User: The target is an AsnC family transcriptional regulator from Caldiarchaeum subterraneum.

Target sequence: MVKAYVLVSAKPGTSEDIVRFLKEASAIKGVVAADSVFGRYDAIITLEVEDLRTLSQVLYKVIEKIPNVVRTETCIVMFSGNG

Starting antibody Fv, numbered sequentially along each chain (H: heavy, L: light, target residues unprefixed): VH: QVQLVQSGAEVKKPGSSVKVSCKASGGIISSYDISWVRQAPGQGLEWMGWIIPSRGYTNYAQKFQGRVIITADESSNTAYMELNSLKSEDTAVYYCAKELTIDYGGIPVPVPLPFDIWGQGTMVTVSS VL: DIVLTQTPLSLPVSLGDQASISCRSSQSVQDFVGDTHLHWYLQKPGQSPKLLIYKVSNRFSGVPDRFSGSGSGTDFTLKISRVEAEDLGVYFCSQEDKNFRVTFGAGTKLELK

Here is the predicted structure of the unmutated complex.
């Protein structure tokens, strides 16, 4: 099990469209959450997948296909501090 | 309107290989994720794998892992499926297909893995 | 792998009949947002498959409204309210799993009595 956060930078005013895209474009079962946020990033996508190969597939097949995305940064959870 | 045009029928001997082409027209192959699906005579559909041409990244059905190679060539606007070590049970029609794109307010939105456009199919016959 | 079981395998009809085709998955195909990755295709004799319905109930562009899809969990249904000659052929359901691997049902042949 691999957990990751994908930090999304988007064109101004488009972060809600990003969340909607994931819902309408049949987001895969590995997507645990997708949130439009205010701050340095415009959306945060939480992933839980079987392994790193599956993580790469989600990034290439889903995340990179999102309209209006400028940049993504992927943070893979190494160690979780609590339950 | 994009179309997928496949290469012609082939007759092969057991143990040989086949490479089927799938050329995009009315669109750019690297804009589409492409799957290959086969259908033995009188049988159902069997997914073989896909490619993300922009990345060269592939995923194969376990049954075909080690025998199938899916590639894409942007310069010829063509995807390829090569199946090695052919057996008589590989006799089938081989289809390429692209993943669904829907129009959302003038913006094309990909929907991963349902297939909206299919090639015409390529019959591959494996016989001694 | 997720197995899709279609019933019936053969469905004889008269033109104008209502038809109902079942697809059952071996496990849930629903994602965290409630979307279900279950699709339907029609393959007419001598032709490539054509997409009818995606994500359970969304009709693909150009598909007549006599086609409808429904279902949840593991049980899904394709209905044709009034069968026309152009509807004859083999219907396949399909799904993709979290690893982006696709499986198809075995097909249901819609044919004249």
């Amino acid at each position: 099990m691999v957990k990751a956060y994908v930090l999304v930078s988007a064109k101004p005013g488009t972060s809600e469209d990003i969340v909607r895209f994931l819902k309408e474009a049949s987001a895969i079962k590995g997507v645990v959450a997708a949130d439009s946020v205010f701050g340095r990033y415009d959306a945060i996508i939480t992933l839980e997948v079987e392994d790193l190969r599956t993580l790469s597939q989600v990034l290439y097949k889903v995340i990179e296909k999102i309209p209006n995305v400028v940049r993504t940064e992927t943070c893979i959870v190494m160690f979780s501090g609590n339950g | 309107q994009v179309q997928l045009v496949q290469s012609g029928a082939e007759v092969k001997k057991p143990g040989s290989s086949v490479k089927v082409s799938c050329k995009a027209s009315g669109g750019i192959i690297s804009s589409y994720d492409i799957s290959w699906v086969r259908q033995a005579p009188g049988q159902g559909l069997e997914w073989m794998g896909w490619i993300i041409p922009s990345r060269g990244y592939t995923n194969y059905a376990q049954k075909f892992q080690g025998r199938v190679i899916i590639t894409a060539d942007e310069s010829s606007n063509t995807a390829y499926m090569e199946l090695n070590s052919l057996k008589s049970e590989d006799t089938a029609v081989y289809y390429c297909a692209k993943e669904l794109t829907i129009d959302y307010g003038g913006i094309p939105v990909p929907v991963p893995l349902p297939f909206d456009i299919w090639g015409q199919g390529t019959m591959v016959t494996v016989s001694s | 792998d997720i197995v899709l079981t279609q019933t019936p395998l053969s469905l004889p009809v008269s033109l104008g009949d209502q038809a109902s085709i079942s697809c059952r998955s071996s496990q849930s195909v629903q994602d965290f947002v409630g979307d279900t990755h279950l699709h339907w295709y029609l393959q007419k004799p001598g032709q490539s498959p054509k997409l009818l319905i995606y994500k359970v109930s969304n009709r693909f562009s150009g598909v007549p409204d006599r086609f409808s899809g429904s279902g949840s969990g593991t049980d899904f249904t394709l209905k044709i309210s009034r069968v026309e000659a152009e509807d004859l052929g083999v219907y396949f359901c399909s799904q993709e799993d979290k690893n982006f691997r696709v499986t198809f049902g075995a097909g249901t042949k819609l044919e004249l009595k």

Reply: All structures and binding outcomes here are predicted rather than measured.

User: Tighter, looser or the same with I to V at position H:52, F to Y at L:32 and D to N at L:35?

Reply: Tighter, as predicted, so this variant becomes the parent, the design that further changes build on. In CDR-L1, L:F32 has no steady contact, whereas L:Y32 rests against M1 and E48. L:N35 grazes I28 instead of S26, and the smaller H:V52 eases off Y60 and K61. Elsewhere, L:V33 reaches V32 and L:K98 gains a salt bridge to E50. The light-chain gains may outweigh the lost packing.

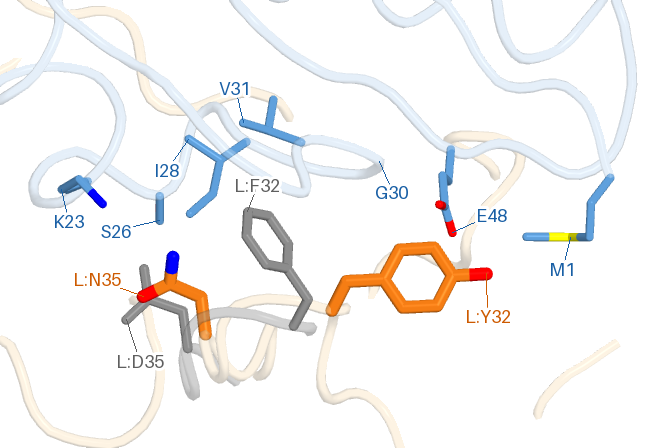
F to Y at L:32 and D to N at L:35 near M1, S26, I28 and E48, with old side chains gray, new ones orange and target residues blue. Each close-up shows one of several predicted models, with close polar atoms joined by dashes; only those that persist from model to model count as bonds in the text.

User: Would I regret ordering Y to R at position H:57, P to M at H:108 and F to S at L:100?

Reply: Probably; predicted binding is far worse. In the parent, H:Y57 of CDR-H2 lies against Q57 and Y60, and L:F100 of CDR-L3 against K29, Q57, V58 and K61, while H:P108 only brushes P67. The variant has no reliable placement, plausibly because two aromatic rings are withdrawn from one target helix.

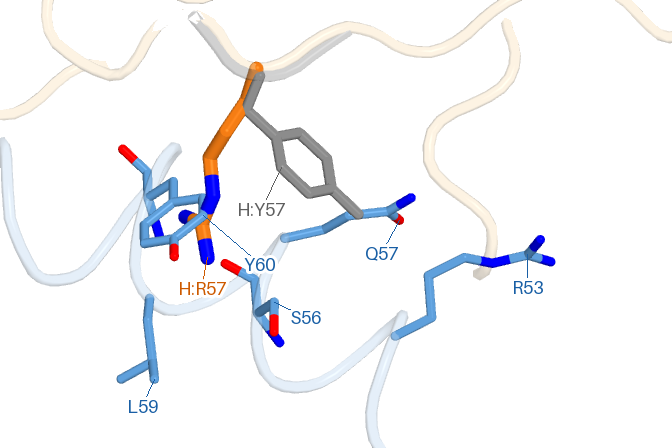
Y to R at H:57, beside Q57 and Y60.

User: Do V to P at position H:109, L to Y at H:113 and F to D at L:100 cost us any binding?

Reply: Yes, the predicted loss is large. The parent's CDR-H3 sets H:V109 against F21 and A25, and H:L113 against K61. The new contacts are uncertain, but aspartate at L:100 would put a charge where a nonpolar ring meets V58, which is probably costly.

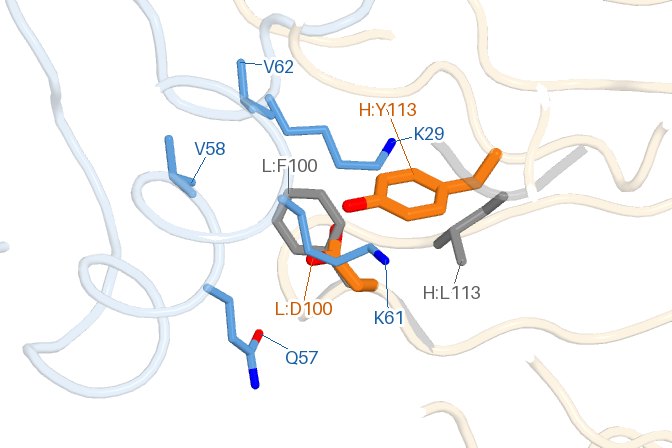
F to D at L:100 and L to Y at H:113, near V58 and K61.

User: Which way does affinity move with D to T at position L:31, K to F at L:55 and F to L at L:100?

Reply: Downward, in the prediction, with no dependable pose. The parent's L:D31 only skims I28 and K29, but L:K55 in CDR-L2 touches S26 and donates a hydrogen bond to the E24 backbone, which phenylalanine's side chain cannot do. Leucine keeps L:100 nonpolar but may fit less well than the flat ring.

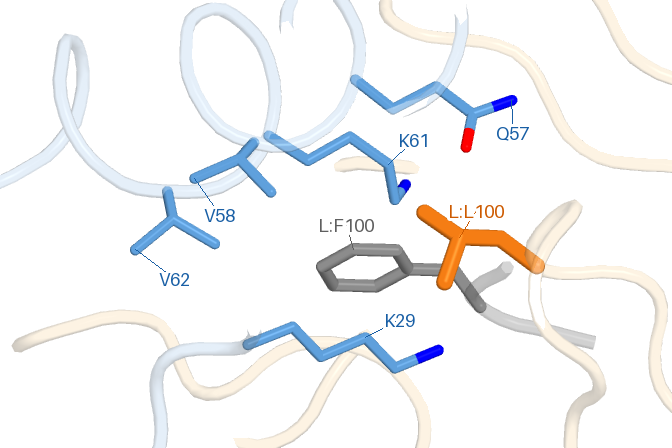
F to L at L:100, among K29, Q57, V58 and K61.

User: Is the variant with W to R at position H:50, L to V at H:113 and K to N at L:55 a downgrade?

Reply: Yes, a steep predicted downgrade. In the parent, H:W50 of CDR-H2 covers Q57 and K61, and H:L113 also meets K61. The variant's arrangement is unresolved, but arginine could repel that lysine, and the shorter valine and asparagine may fall short of K61 and E24, respectively.

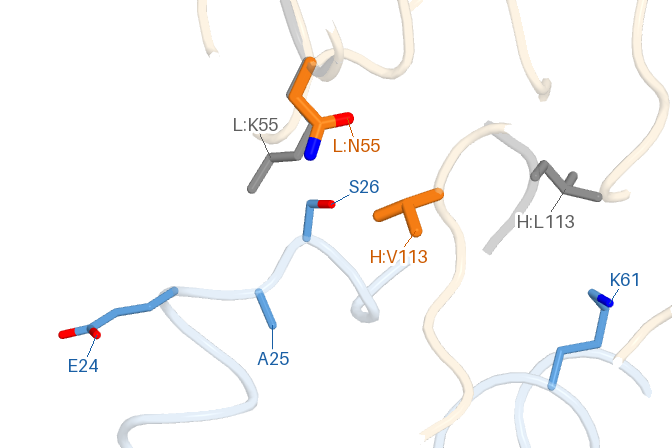
K to N at L:55 and L to V at H:113, with E24, S26 and K61.

User: Is binding predicted to strengthen with D to Y at position H:33, Y to I at L:32 and K to R at L:55?

Reply: No, it appears much weaker, and no convincing complex emerges. The parent's H:D33, in CDR-H1, forms salt bridges with both K61 and K65, which neutral tyrosine cannot replace. Losing the L:Y32 ring beside M1 and E48 may also hurt, while arginine at L:55 keeps the charge but alters the shape.

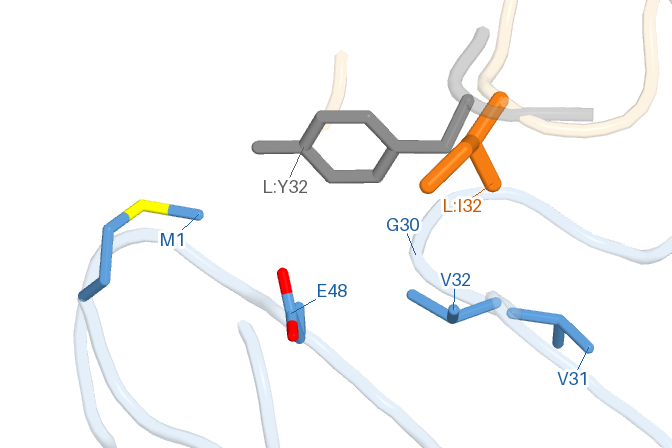
Y to I at L:32, near M1 and E48.

User: What is the verdict on V to M at position H:109, P to Y at H:112 and Y to V at L:32?

Reply: Looser, as modelled. The parent's H:V109 already meets F21 and A25, and H:P112 lightly touches S26, A27, K61 and V62. Larger residues might crowd CDR-H3 there, while valine at L:32 offers M1 and E48 less surface. The pose is too uncertain to confirm either idea.

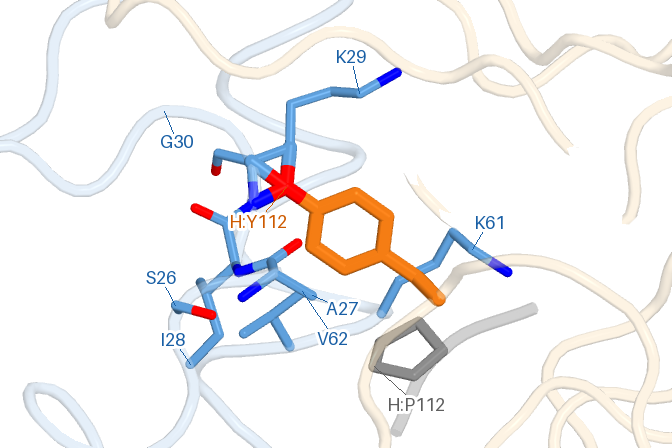
P to Y at H:112, near S26, A27, K61 and V62.

User: Would I be sorry to order D to G at position H:33, R to K at H:55 and K to T at L:98?

Reply: Probably; computed binding falls sharply, with no settled pose. Glycine gives up the charge that pairs with K61 and K65, and threonine the one that pairs with E50. In CDR-H2, the parent's H:R55 leans on Y60 and pairs with E64, roles lysine might only partly fill.

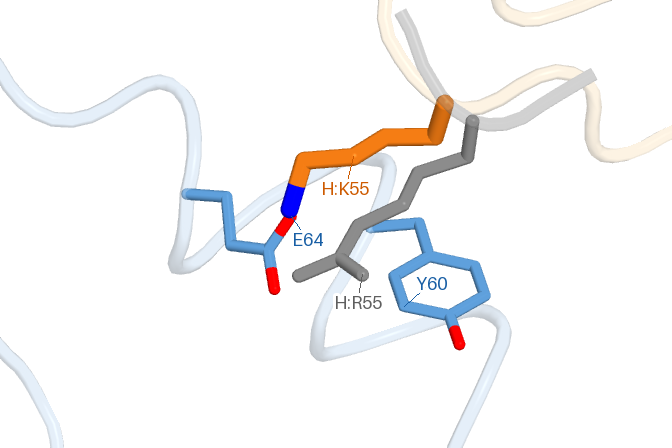
R to K at H:55, beside Y60 and E64.

User: Is there a binding cost to D to N at position L:31, E to A at L:96 and F to W at L:100?

Reply: Yes, a heavy one is predicted. In the parent, L:D31 has only glancing contacts and L:E96 of CDR-L3 has a backbone hydrogen bond to K29. Tryptophan may be too bulky for the space L:F100 fills, though without a trustworthy pose the cause stays open.

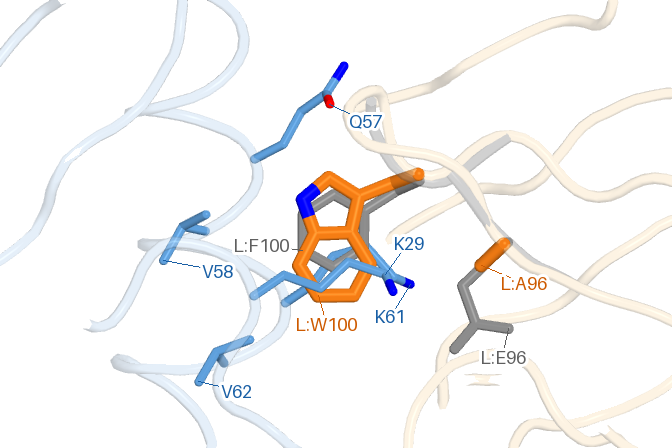
F to W at L:100 and E to A at L:96, near K29, V58 and K61.

User: Where does affinity go with D to Q at position H:33, R to G at H:55 and I to T at H:107?

Reply: Far downward, by prediction. The antibody is not placed with confidence, but the charged partners of K61, K65 and E64 are gone, a likely reason. Threonine also makes CDR-H3 more polar where the parent's H:I107 rests on P67.

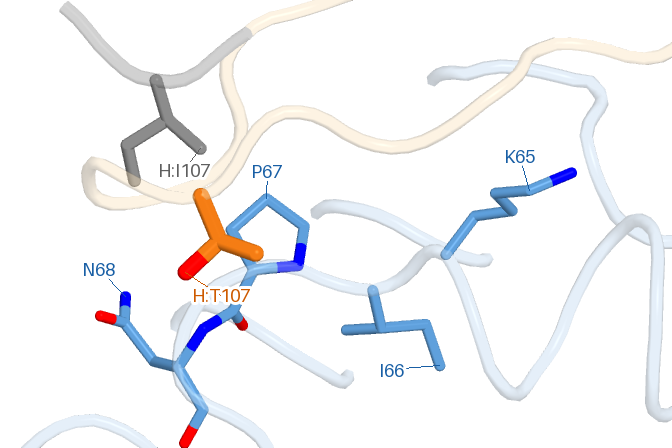
I to T at H:107, beside P67.

User: Should D to R at position H:33, N to L at L:35 and E to Y at L:96 count as a downgrade?

Reply: Yes, a severe one in the modelling, which finds no clear binding mode. Arginine reverses the charge facing K61 and K65, so attraction presumably becomes repulsion. The parent's L:N35 hardly meets I28 and L:E96 has a backbone hydrogen bond to K29; their share of the loss is unknown.

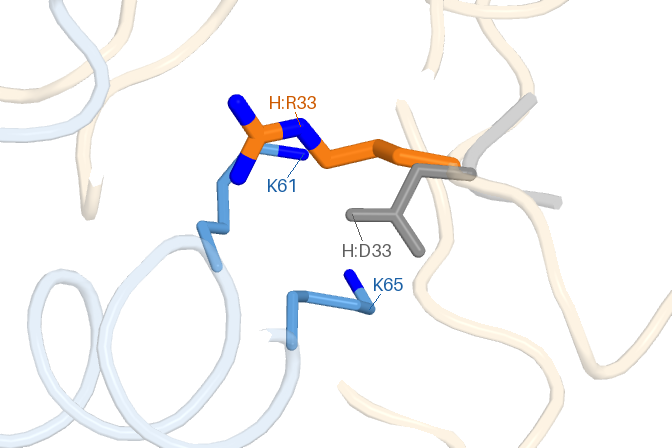
D to R at H:33, with K61 and K65.

User: Do you expect stronger binding from Y to I at position H:104, Q to V at L:30 and K to Y at L:98?

Reply: Yes, predicted binding is stronger, and this becomes the parent. In CDR-H3, H:I104 gives up tyrosine's hydrogen bond to E24 but touches both E24 and F21. L:Y98 trades the E50 salt bridge for packing against K29, while L:30 has no steady contact either way. Elsewhere, H:N59 gains a hydrogen bond to Q57, H:V52 meets K61, and L:Y32 exchanges M1 for V31, though L:V33 leaves V32 and L:H37 leaves K29. Added nonpolar packing may outweigh the lost polar bonds, but no single change can take the credit.

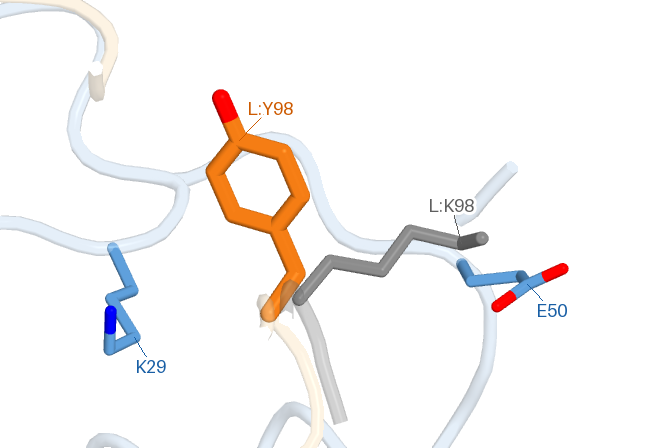
K to Y at L:98, near K29 and E50.

User: Tighter, looser or unchanged with V to L at position H:109, P to Q at H:112 and N to H at L:99?

Reply: Much looser, as computed, with the new contacts undetermined. The parent fits H:V109 against F21, A25 and P67, and H:P112 against K61, while L:N99 of CDR-L3 hydrogen-bonds to T54. All three replacements are larger and may not fit, and losing proline could slacken CDR-H3.

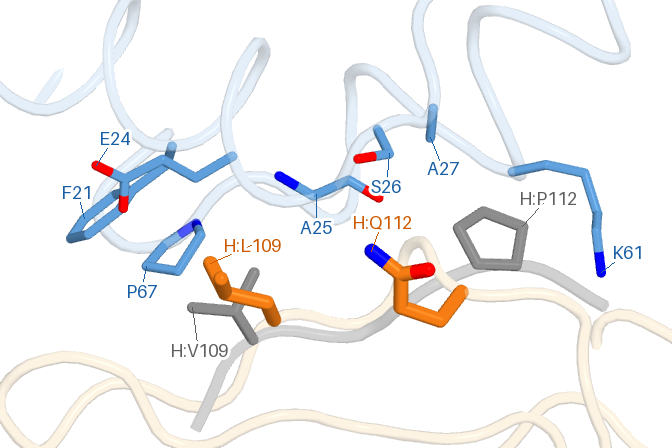
V to L at H:109 and P to Q at H:112, near F21, A25, K61 and P67.

User: Would I regret P to G at position H:110, V to Y at H:111 and E to L at L:96?

Reply: Probably; expected binding drops a long way. H:P110 presses on K65, whereas glycine merely grazes K61. H:V111 sits against A25, whereas tyrosine only skims A25, S26 and K61. L:96 loses its faint touch on K29. Contacts from H:N59 to Q57, H:I104 to E24 and H:V109 to A25 also vanish, suggesting that the shape of CDR-H3 supports the wider interface.

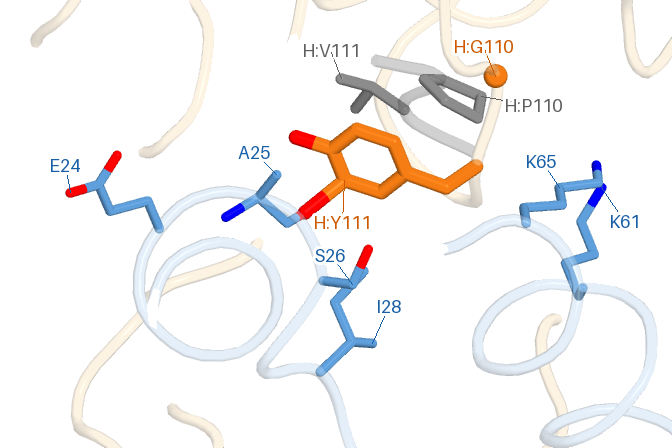
V to Y at H:111 and P to G at H:110, near A25, K61 and K65.

User: Do we sacrifice binding with R to L at position H:55, Y to H at H:57 and F to H at L:100?

Reply: Yes, much of the predicted binding is lost, along with any credible pose. Leucine cannot form the E64 salt bridge. The parent's H:Y57 covers S56, Q57 and Y60, and L:F100 covers Q57, V58, K61 and V62. Histidine, though aromatic, may be too small and polar for either job.

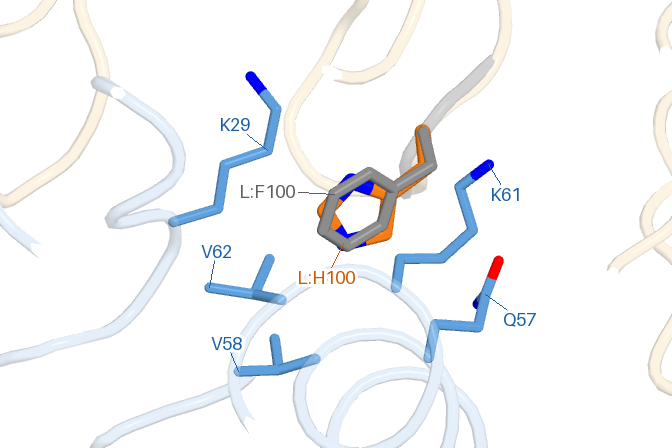
F to H at L:100, among Q57, V58, K61 and V62.

User: In which direction does affinity shift with G to D at position H:56, I to L at H:107 and V to A at L:33?

Reply: Upward, according to the prediction, making this the parent. H:L107 keeps isoleucine's contacts with F21 and P67, and H:56 has no steady contact before or after. In CDR-L1, L:A33 meets K23, where valine has no regular partner; L:Y32 adds L22 and K23, and L:D31 adds S26. H:V52 loses K61, but L:R101 no longer sits near the like-charged R53. Alanine may let CDR-L1 settle closer, although its effect is not isolated.

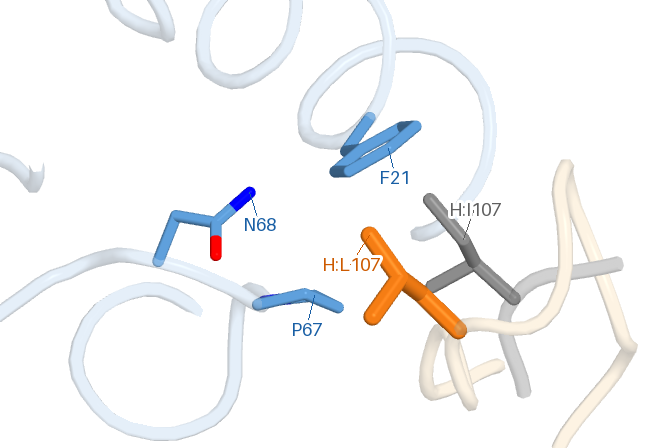
I to L at H:107, beside F21 and P67.

User: Is it a step down to change Y to R at position H:57, I to Y at H:104 and Y to R at L:32?

Reply: Yes, a large predicted step down. H:R57 keeps Y60 but loses S56, Q57 and the hydrogen bond to the R53 backbone. L:R32 abandons L22, K23 and V31 and scarcely reaches E48. Neighboring L:D31 and L:H37 lose their holds on S26, although CDR-L1 picks up A27 and K29. H:Y104 regains its E24 hydrogen bond and adds A25, apparently too little to offset the two lost tyrosines.

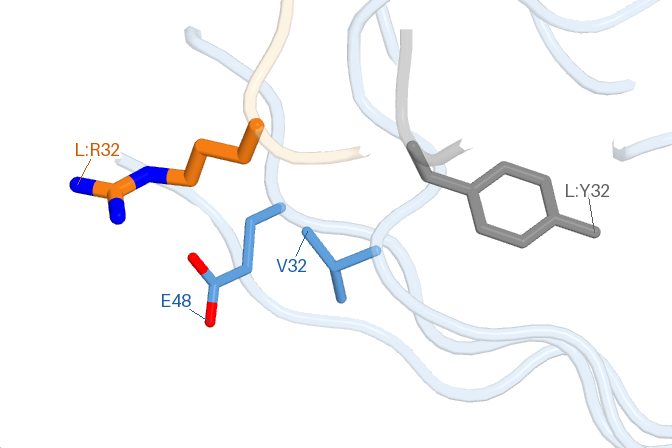
Y to R at L:32, near V32 and E48.

User: Is the variant with R to F at position H:55, Y to D at H:57 and D to I at L:31 predicted to bind more strongly?

Reply: No, it appears far weaker, and its placement is doubtful. Phenylalanine cannot pair with E64, and aspartate lacks the ring that covers S56, Q57 and Y60. The parent's L:D31 hydrogen-bonds to S26 and, backbone to backbone, to I28, a polar fit that isoleucine may disturb.

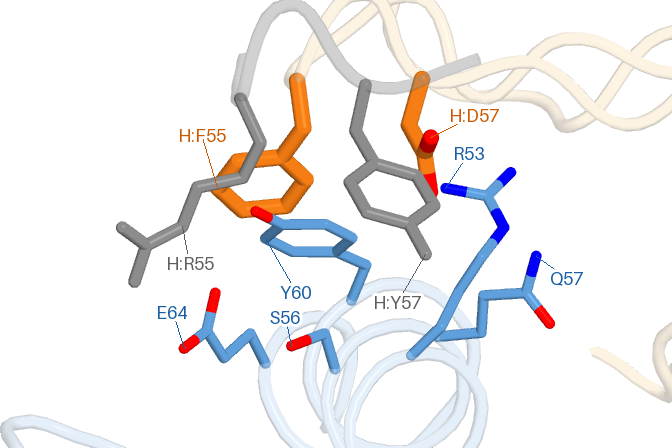
Y to D at H:57 and R to F at H:55, near R53, Y60 and E64.

User: Which design is best overall?

Reply: The current parent, whose predicted binding is far better than the start's, with moderate confidence in the interface. It carries H:V52, H:D56, H:I104, H:L107, L:V30, L:Y32, L:A33, L:N35 and L:Y98.

Its sequence: VH: QVQLVQSGAEVKKPGSSVKVSCKASGGIISSYDISWVRQAPGQGLEWMGWIVPSRDYTNYAQKFQGRVIITADESSNTAYMELNSLKSEDTAVYYCAKELTIDIGGLPVPVPLPFDIWGQGTMVTVSS VL: DIVLTQTPLSLPVSLGDQASISCRSSQSVVDYAGNTHLHWYLQKPGQSPKLLIYKVSNRFSGVPDRFSGSGSGTDFTLKISRVEAEDLGVYFCSQEDYNFRVTFGAGTKLELK

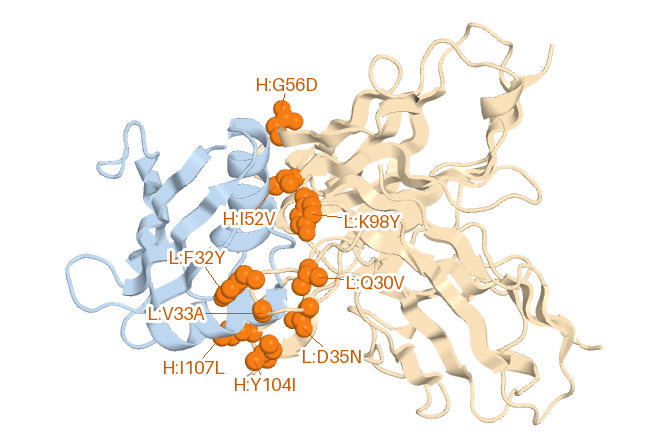
The whole final complex, target pale blue and binder pale orange, with side chains that differ from the start as orange spheres.

User: What does this target want from a binder?

Reply: Along the helix from R53 to K65, the predictions favor aromatic packing from H:W50, H:Y57 and L:F100, together with complementary charges: H:D33 for K61 and K65, H:E99 for K61, and H:R55 for E64. Around F21 and P67 they favor aliphatic side chains at H:104, H:107 and H:109, with prolines kept at H:110 and H:112. From L22 to V31, they favor tyrosines at L:32 and L:98, a small residue at L:33, and hydrogen bonds from L:D31, L:H37 and L:K55.

They argue against removing the acid at H:33, replacing H:R55, H:Y57, L:Y32 or L:F100, and adding bulk from H:109 to H:112. Even similar side chains appear in losing variants. Every variant combines three changes, so these preferences at single positions remain inferences.